# Reshaping a nanobody's interface with a YlxR domain protein

The target is a YlxR domain-containing protein from Cyanobacteriota, possibly a single domain of it, and the binder is a nanobody.

Target sequence: MNERPILRRCVACRQLLDRRQLWRVVRDHRDGVLLDTGMGRSAYLCPTEDCLEEARRRKRLQKALRCQVPDAVITVLQERFSPGTGVSAEAN

Starting nanobody: EVQLVESGGGLVQAGGSLRLSCAASGFTVSIYVMGWYRQAPGKQRVVVASINLRGSTKYPDSVKGRFTISRDNAKNTVYLQMNSLKPEDTAVYYCAKLQAVVPPSYHWGQGTQVTVSS

Folding the sequences together gives this model.
Amino acid sequence: MNERPILRRCVACRQLLDRRQLWRVVRDHRDGVLLDTGMGRSAYLCPTEDCLEEARRRKRLQKALRCQVPDAVITVLQERFSPGTGVSAEAN
Amino acid sequence: EVQLVESGGGLVQAGGSLRLSCAASGFTVSIYVMGWYRQAPGKQRVVVASINLRGSTKYPDSVKGRFTISRDNAKNTVYLQMNSLKPEDTAVYYCAKLQAVVPPSYHWGQGTQVTVSS
């Protein structure tokens, strides 16, 4: 698809990147803090360990979203790098 | 909008092979954990392959050595190569984008039927 990129800034490294190459964390007006879905204020993060650790250490997601971010959200992002842990044998 | 569209299912004789495709749109497959799941009639949907963003793959023992997950980042597509198929592999096969792990949260495709005759 020959679309012009929509650029967003990573909350950790501050680089301006195509939003499709970034993880999106959303303060949803109804459902709290969600990953990759929802309607509301959004924060974008490079899918790298360095950026995730910077964001965790410096509370970059919390600052960008202007709310607390549950530890479970950070844990899910960390587990995206882990081989095999967190992949459920059942999905129903 | 996230969409996953599976294709490649069908009827095959035992011992045969099939290659399933999952065309993704609205996100980049290479930066998420992607998987293939299957659901046989009357059973729970279970994982048969996963690939993480580093390219590390995992398989349950029931399919290890016979199934291979891969991806083509240029086509934003995930594949499942299924070899040495058995009647017990008969199921609807789903492509999945893993959003959360605890509790598990997935985005699912519509599924594609695989039927392995004896």
């Amino acid at each position: 698809m020959n679309e012009r990129p929509i650029l967003r800034r990573c909350v950790a490294c501050r680089q301006l990147l195509d939003r499709r190459q970034l993880w999106r964390v959303v303060r949803d007006h109804r459902d709290g803090v969600l990953l990759d879905t929802g309607m509301g204020r959004s924060a974008y993060l490079c899918p790298t360990e360095d950026c995730l650790e910077e964001a965790r250490r410096r509370k970059r997601l919390q600052k960008a979203l202007r709310c607390q971010v549950p530890d479970a959200v950070i844990t899910v992002l960390q587990e995206r790098f882990s081989p095999g842990t967190g992949v459920s044998a059942e999905a129903n | 909008e996230v969409q996953l569209v599976e294709s490649g299912g069908g009827l095959v004789q035992a011992g045969g092979s099939l290659r399933l495709s999952c065309a993704a749109s609205g996100f980049t497959v290479s930066i998420y954990v992607m998987g293939w799941y299957r659901q046989a009639p009357g059973k729970q949907r279970v994982v048969v392959a996963s690939i993480n963003l580093r390219g590390s793959t995992k398989y349950p023992d029931s399919v290890k050595g016979r199934f291979t997950i891969s991806r083509d980042n240029a086509k934003n597509t995930v594949y499942l190569q299924m070899n040495s198929l058995k009647p017990e592999d008969t199921a609807v096969y789903y492509c999945a984008k893993l959003q959360a792990v605890v509790p598990p949260s997935y985005h699912w495709g519509q599924g594609t039927q695989v039927t392995v005759s004896s």

Every structure, and every gain or loss in binding, is a computational estimate rather than a measurement. Numbering is sequential along each chain, not an antibody scheme, and residues belong to the binder unless labelled as the target's.

The starting design sets CDR1 against target Arg20 to Trp23. Thr28 hydrogen-bonds to the backbone of that stretch, Ile31 rests on it, and Tyr32 hydrogen-bonds to target Asp36. In CDR2, Leu53 lies against target Trp23, Arg80 and Phe81, while Arg54 forms a salt bridge with target Glu49. Ala100 in CDR3 meets target Val76, and framework residues Val47 and Trp108 touch the target's C-terminal tail.

Each step makes substitutions in the parent, the best design so far.

## Step 1: p.Arg54Leu, p.Ala100Glu, p.Ser105Lys, p.Tyr106Phe

The predicted grip of this variant on the target tightens. In CDR3, Glu100 keeps alanine's contact with target Val76, reaches target Val87 and pairs its negative charge with target Arg80. Phe106 settles on target Ala89, where tyrosine only grazed the tail, and position 105 stays free. In CDR2, Leu54 gives up the salt bridge to target Glu49 and just brushes target Phe81.

The pose shifts, and Asn52 gains a hydrogen bond to the backbone of target Ser82. The new contacts plausibly outweigh the lost one, though no single substitution can take the credit. This variant becomes the parent.

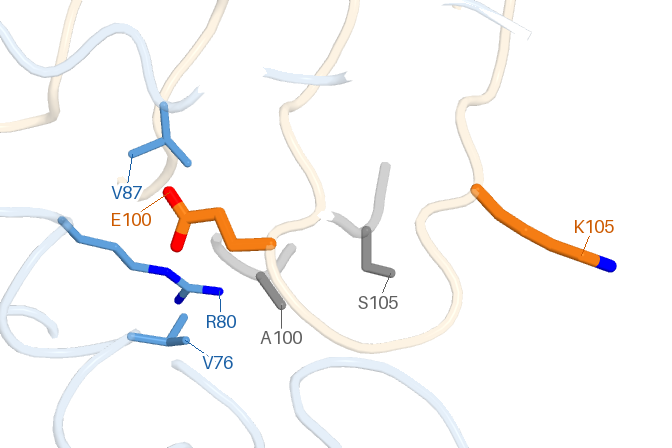
p.Ala100Glu and p.Ser105Lys, with old side chains gray, new ones orange, and target Val76, Arg80 and Val87 blue. In every panel, a dashed line is a polar contact in that particular model; the discussion ignores those that don't recur across predictions.

## Step 2: p.Ser50Thr, p.Leu53Tyr, p.Lys58Asn, p.Phe106Ile

As far as predicted binding goes, this set is strongly detrimental. The variant has no reliable placement, so only the parent's contacts offer clues. There, Ser50 and Lys58 of CDR2 lie along target Gly84 to Gly86, and Phe106 covers target Ala89. Leu53 sits among large target side chains, where a tyrosine ring may be too bulky. The parent stays.

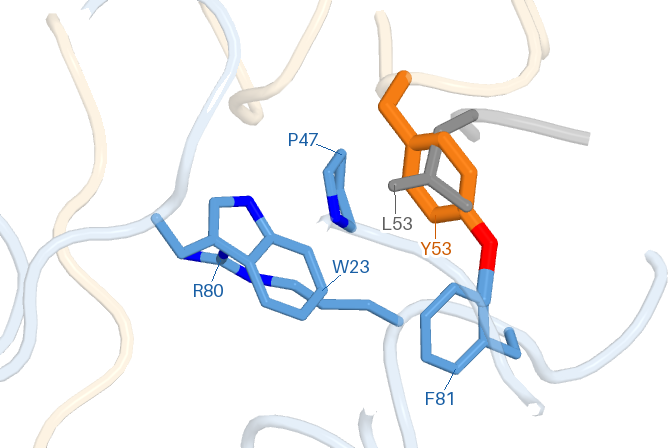
p.Leu53Tyr with target Trp23, Pro47, Arg80 and Phe81.

## Step 3: p.Ile31Asn, p.Ser56Asn

Looking at p.Ile31Asn with p.Ser56Asn, the computed binding verdict is very unfavorable, and no dependable complex emerges. In the parent, Ile31 nestles against target Gln21, Leu22, Trp23 and Pro47, whereas Ser56 only skims target Pro83 and Gly84. Putting a polar amide on Ile31's largely hydrophobic patch seems the likelier cost. Neither substitution is kept.

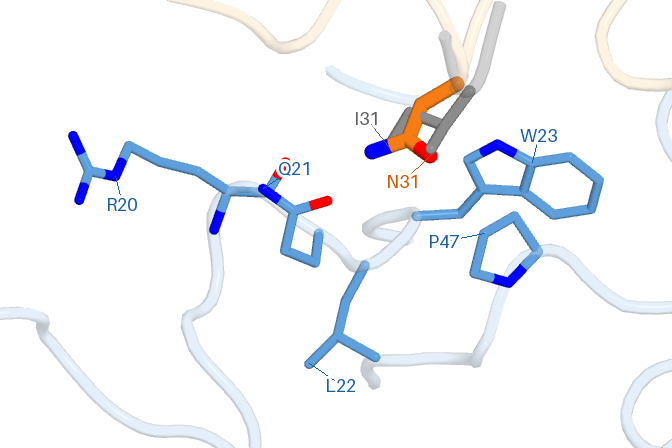
p.Ile31Asn overlaid on the parent's pose, with target Arg20 to Trp23 and Pro47.

## Step 4: p.Tyr32Met, p.Leu53Lys, p.Leu54Ile, p.Leu98Glu

Consider these four together. Relative to the parent, predicted affinity is sharply lowered, and the pose becomes uncertain. Tyr32 and Leu53 both lean on target Trp23 and Arg80 in the parent, while Leu54 and Leu98 are peripheral. Lysine at 53 would bring a positive charge near that arginine, a possible source of repulsion. The set is dropped.

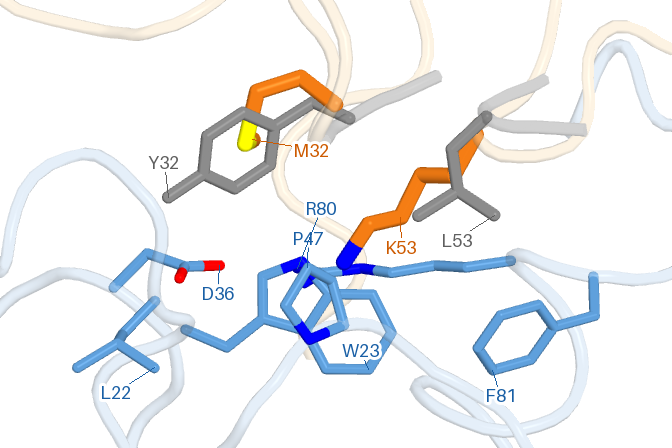
p.Leu53Lys and p.Tyr32Met overlaid on the parent's pose, with target Trp23, Asp36, Arg80 and Phe81.

## Step 5: p.Asn52Ser, p.Leu53Pro, p.Leu54Ile, p.Lys58His

The modelled grip of this CDR2 variant loosens greatly, leaving no trustworthy arrangement. Serine may be too short for Asn52's hydrogen bond to target Ser82. Proline restricts the backbone where Leu53 meets the target, and histidine replaces the flexible lysine lying on target Gly84 and Thr85. Any of these could unseat the loop, and the parent stands.

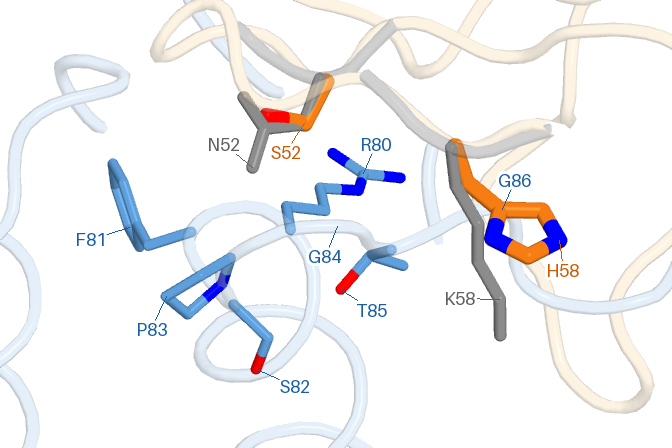
p.Lys58His and p.Asn52Ser overlaid on the parent's pose, with target Arg80 to Gly86.

## Step 6: p.Asn52Asp, p.Lys58Arg

For binding the target, p.Asn52Asp with p.Lys58Arg is predicted to be highly detrimental. Both look conservative, yet the variant cannot be placed with confidence. Aspartate lacks asparagine's side-chain hydrogen-bond donor, which may matter at the backbone of target Ser82. Arginine keeps lysine's charge but brings a broader tip toward target Gly84 and Thr85. The pair is discarded.

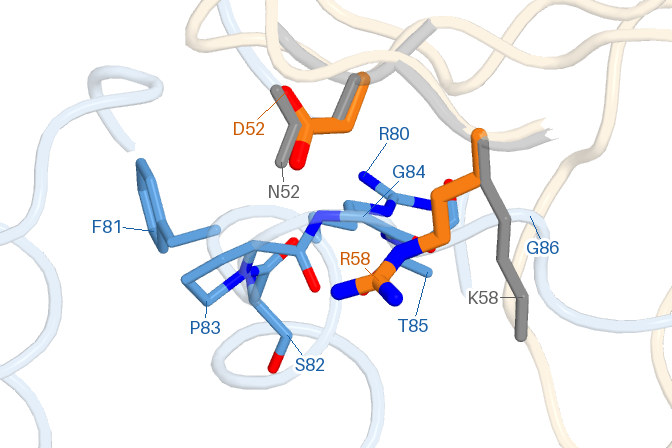
p.Lys58Arg and p.Asn52Asp overlaid on the parent's pose, with target Arg80 to Gly86.

## Step 7: p.Tyr32His, p.Ser50Leu, p.Leu54Val, p.Phe106Ile

For this combination, the predicted binding verdict is strongly unfavorable, with no settled pose. The parent's small Ser50 hydrogen-bonds to the backbone of target Thr85 and sits against target Gly86, so leucine could crowd the tail. The changes facing target Asp36, Phe81 and Ala89, at positions 32, 54 and 106 respectively, may also contribute. The parent is unchanged.

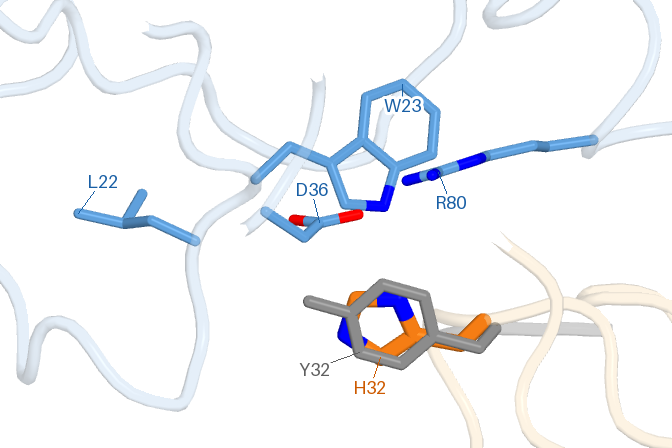
p.Tyr32His with target Leu22, Trp23, Asp36 and Arg80.

## Step 8: p.Ile31Thr, p.Asn52Gln

Consider p.Ile31Thr with p.Asn52Gln. Expected affinity falls far below the parent's, and the binding geometry is unresolved. Threonine is branched like isoleucine but offers less hydrophobic surface to target Trp23 and Pro47. Glutamine preserves the amide at 52, but its extra carbon may misalign that group with target Ser82. Neither goes forward.

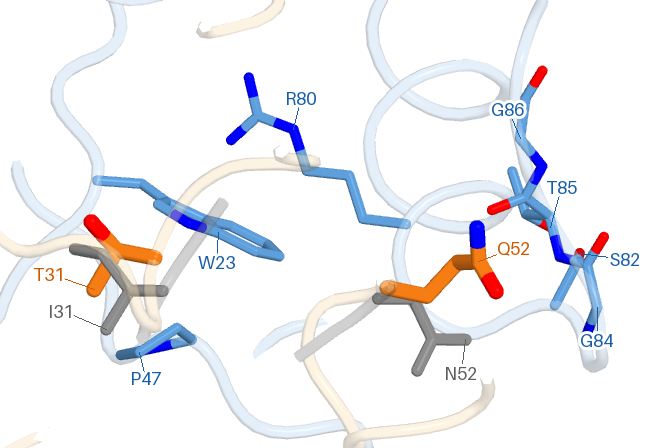
p.Ile31Thr and p.Asn52Gln overlaid on the parent's pose, with target Trp23, Pro47, Arg80 and Ser82.

## Step 9: p.Ser50Arg, p.Leu53Ile

The computed grip of this double variant loosens drastically, and no clear pose remains. Arginine needs far more room than serine beside target Thr85 and Gly86. Isoleucine retains leucine's hydrophobicity but branches nearer the backbone, which could alter the fit against target Arg80 and Phe81. The parent is retained.

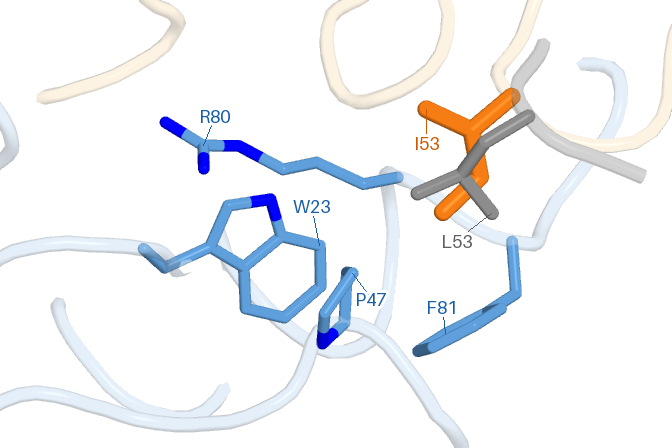
p.Leu53Ile with target Trp23, Pro47, Arg80 and Phe81.

## Step 10: p.Tyr32Ile, p.Pro104Glu

As far as predicted binding goes, p.Tyr32Ile with p.Pro104Glu is strongly beneficial. Ile32 still rests on target Arg80 but loses tyrosine's contact with target Trp23 and its hydrogen bond to target Asp36. Position 104 in CDR3 has no lasting contact before or after.

The binder shifts: Lys97 now forms a salt bridge with target Asp36, and Asn52 adds a hydrogen bond to the backbone of target Arg80. Ile31 leaves target Gln21, and Leu53 leaves target Trp23. A smaller residue at 32 may open the way for Lys97, or removing proline may let CDR3 rearrange. Both substitutions pass into the new parent.

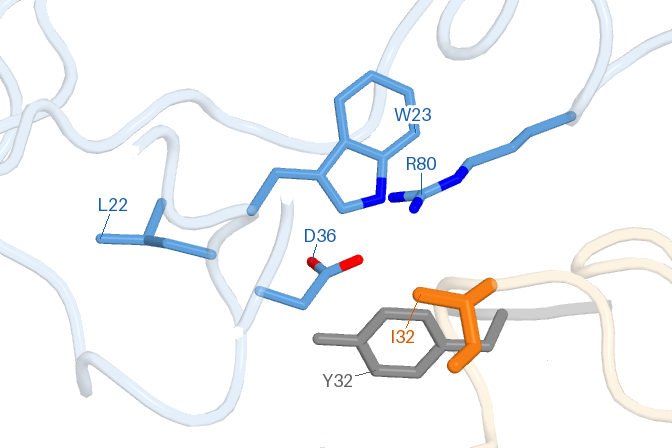
p.Tyr32Ile with target Leu22, Trp23, Asp36 and Arg80.

## Step 11: p.Asn52Ser, p.Ser56Gln

Looking at p.Asn52Ser with p.Ser56Gln, the modelled binding verdict is very unfavorable, and the placement is doubtful. In the parent, Asn52 hydrogen-bonds to the backbone of target Arg80 and Ser82, and Ser56 to that of target Gly84. Such bonds depend on distance, so shortening one side chain and lengthening the other probably disturbs them. The parent stays.

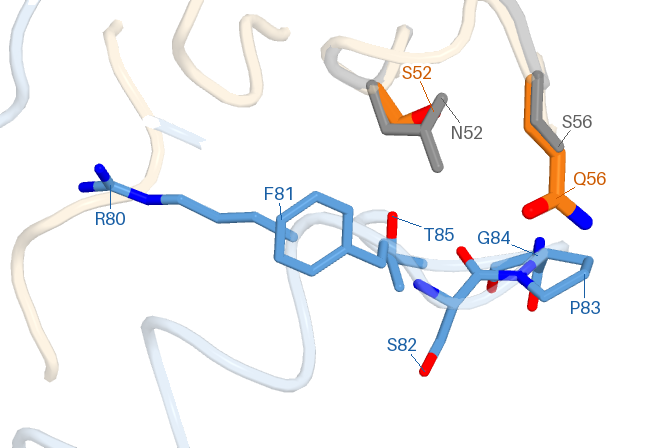
p.Asn52Ser and p.Ser56Gln overlaid on the parent's pose, with target Arg80 to Thr85.

## Step 12: p.Ile31Asn, p.Lys105Ser

Take p.Ile31Asn with p.Lys105Ser. Relative to the parent, computed affinity is greatly lowered, with no convincing complex. Lys105 has by now formed a salt bridge with target Asp31, which serine cannot replace. Asparagine at binder position 31 again puts a polar group where isoleucine covers target Leu22, Trp23 and Pro47, suggesting a cause shared with step 3. Both are set aside.

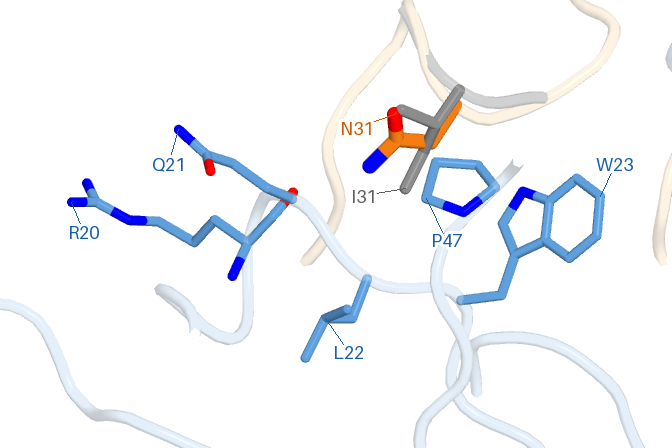
p.Ile31Asn overlaid on the parent's pose, with target Arg20 to Trp23 and Pro47.

## Step 13: p.Leu53Tyr, p.Lys58Ser

The predicted grip of this variant loosens severely, and its pose is undetermined. As in step 2, tyrosine may fit poorly where leucine meets target Arg80 and Phe81. Both steps also replace Lys58, which here rests on target Gly84, so the effects cannot be separated. The parent stands.

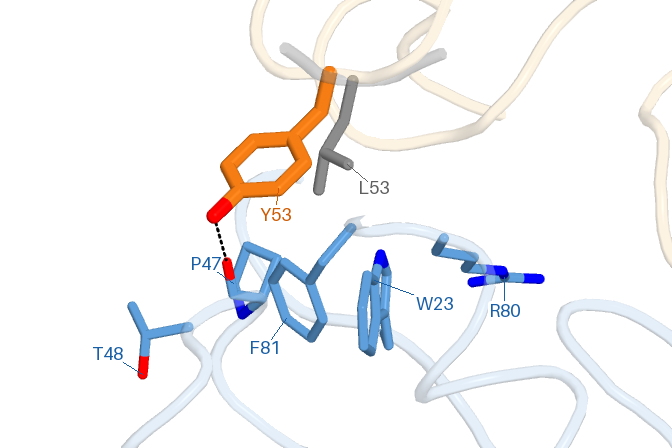
p.Leu53Tyr with target Trp23, Pro47, Thr48, Arg80 and Phe81.

## Step 14: p.Gly35Met, p.Leu98Arg

For binding the target, p.Gly35Met with p.Leu98Arg is predicted to be beneficial. At the end of CDR1, methionine reaches target Val87 where glycine offered no side chain. In CDR3, position 98 moves its contact from target Gly86 to target Val76, perhaps using arginine's long hydrocarbon stem.

Nearby, Lys97 and Gln99 gain hydrogen bonds to the backbone of target Leu35, a strand residue, and Glu100 replaces Val102 against target Leu34. Lys97 is no longer close to the like-charged target Arg80, although Lys105 loses its salt bridge. Fuller packing and strand contact may together explain the gain. This variant becomes the parent.

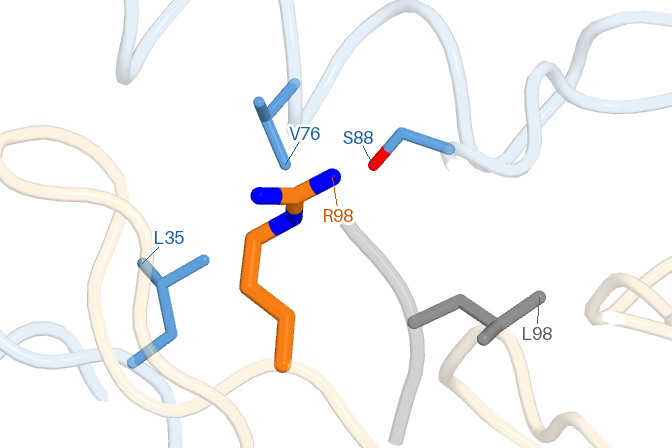
p.Leu98Arg, with the old binder overlaid on the new pose, beside target Leu35, Val76 and Ser88.

## Step 15: p.Lys58Gly, p.Phe106Met

For p.Lys58Gly with p.Phe106Met, the computed binding verdict is unfavorable. Glycine only grazes target Gly84 and Val87, whereas lysine rested against the former. Methionine loses phenylalanine's light touch on target Ser88 and Glu90, and Lys97's hydrogen bond to target Leu35 disappears. These small losses probably add up, and the parent is kept.

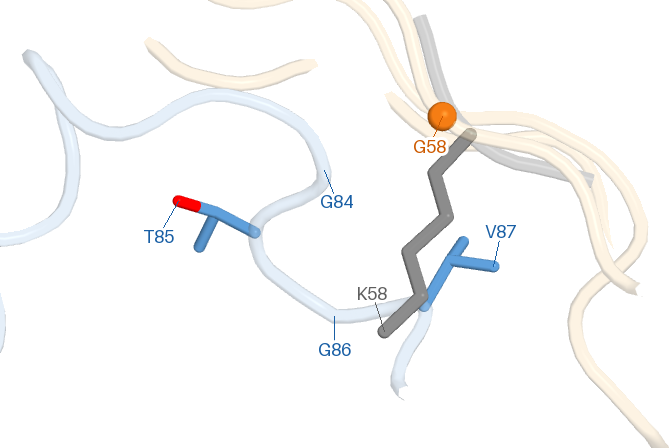
p.Lys58Gly with target Gly84 to Val87.

## Step 16: p.Ile31Asn, p.Met35Gly

Consider p.Ile31Asn with p.Met35Gly. Against the parent, predicted affinity is much lower. Asn31 keeps the backbone hydrogen bond to target Trp23 and adds one to the backbone of target Arg20, but no longer covers target Leu22, Trp23 and Pro47. Gly35 gives up target Val87. Even with a new backbone bond between Leu53 and target Arg80, the polar gains apparently cannot repay the lost hydrophobic contact. Neither substitution is adopted.

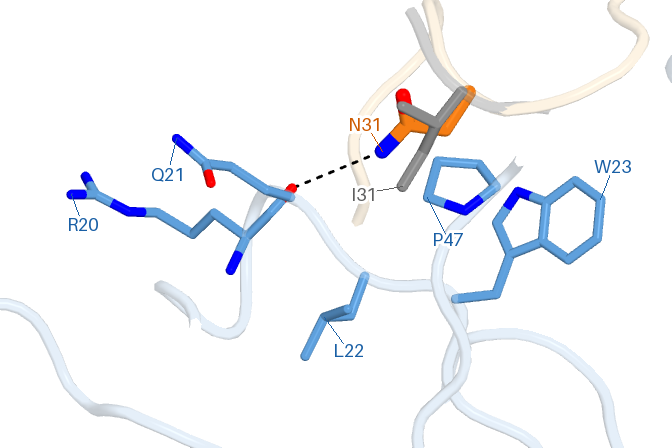
p.Ile31Asn with target Arg20 to Trp23 and Pro47.

## Step 17: p.Ser50Val, p.Asn52Glu, p.Gln99Tyr, p.Glu104Arg

The modelled grip of this variant loosens greatly, and no reliable pose is found. Glutamate at 52 adds length and charge where asparagine bonds to the target backbone, making it a plausible culprit. However, the set also alters Ser50 beside target Val87, Gln99 along target Leu35, and Glu104, which now hydrogen-bonds to target Ser88. The parent remains.

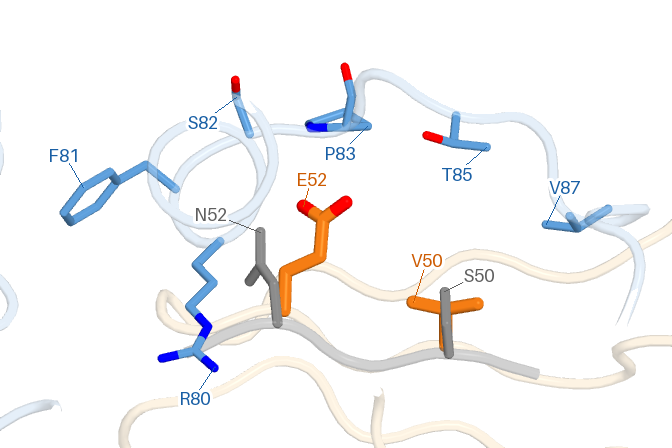
p.Asn52Glu and p.Ser50Val with target Arg80 to Pro83, Thr85 and Val87.

## Step 18: p.Leu53Arg, p.Val101Ile

As far as expected binding goes, p.Leu53Arg with p.Val101Ile is highly detrimental, leaving the complex ill-defined. Arginine at 53, like lysine earlier, could be repelled by target Arg80. In CDR3, Val101 is already surrounded by target Leu35, Ala72, Val73 and Val76, so even one more carbon might crowd it. The pair is not kept.

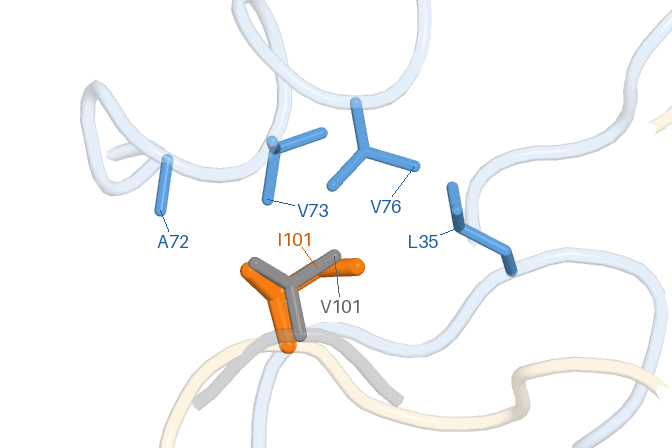
p.Val101Ile with target Leu35, Ala72, Val73 and Val76.

## The resulting design

The best design is the parent from step 14, predicted to bind far better than the start. It carries p.Tyr32Ile, p.Gly35Met, p.Arg54Leu, p.Leu98Arg, p.Ala100Glu, p.Pro104Glu, p.Ser105Lys and p.Tyr106Phe, and its interface is modelled with confidence.

Final nanobody: EVQLVESGGGLVQAGGSLRLSCAASGFTVSIIVMMWYRQAPGKQRVVVASINLLGSTKYPDSVKGRFTISRDNAKNTVYLQMNSLKPEDTAVYYCAKRQEVVPEKFHWGQGTQVTVSS

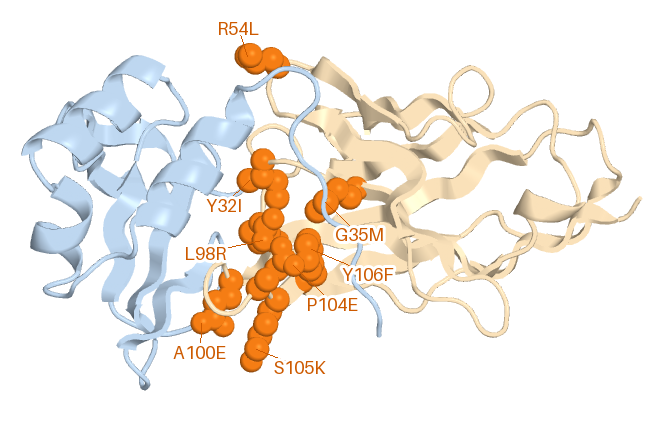
The whole final complex, with the target pale blue, the binder pale orange and side chains that differ from the start as orange spheres.

## What this target wants from a binder

The predictions favor aliphatic side chains on the target's nonpolar surfaces: Ile31 on target Leu22, Trp23 and Pro47, Ile32 and Leu53 around target Arg80, Met35 on target Val87, and Val101 between target Leu35 and the neighbouring helix.

They also favor well-placed polar groups. Asn52 holds the backbone of target Arg80 and Ser82, Lys97 supplies a positive partner for target Asp36, and the backbone of Gln99 pairs with target Leu35. Along the target's tail, the favored designs keep small serines at 50 and 56 and lysine at 58.

Because every step combines substitutions, each preference is an inference. With that caution, the predictions favor avoiding polar residues at 31, extra bulk at 50, any replacement of asparagine at 52, and a positive charge, an aromatic ring or proline at 53.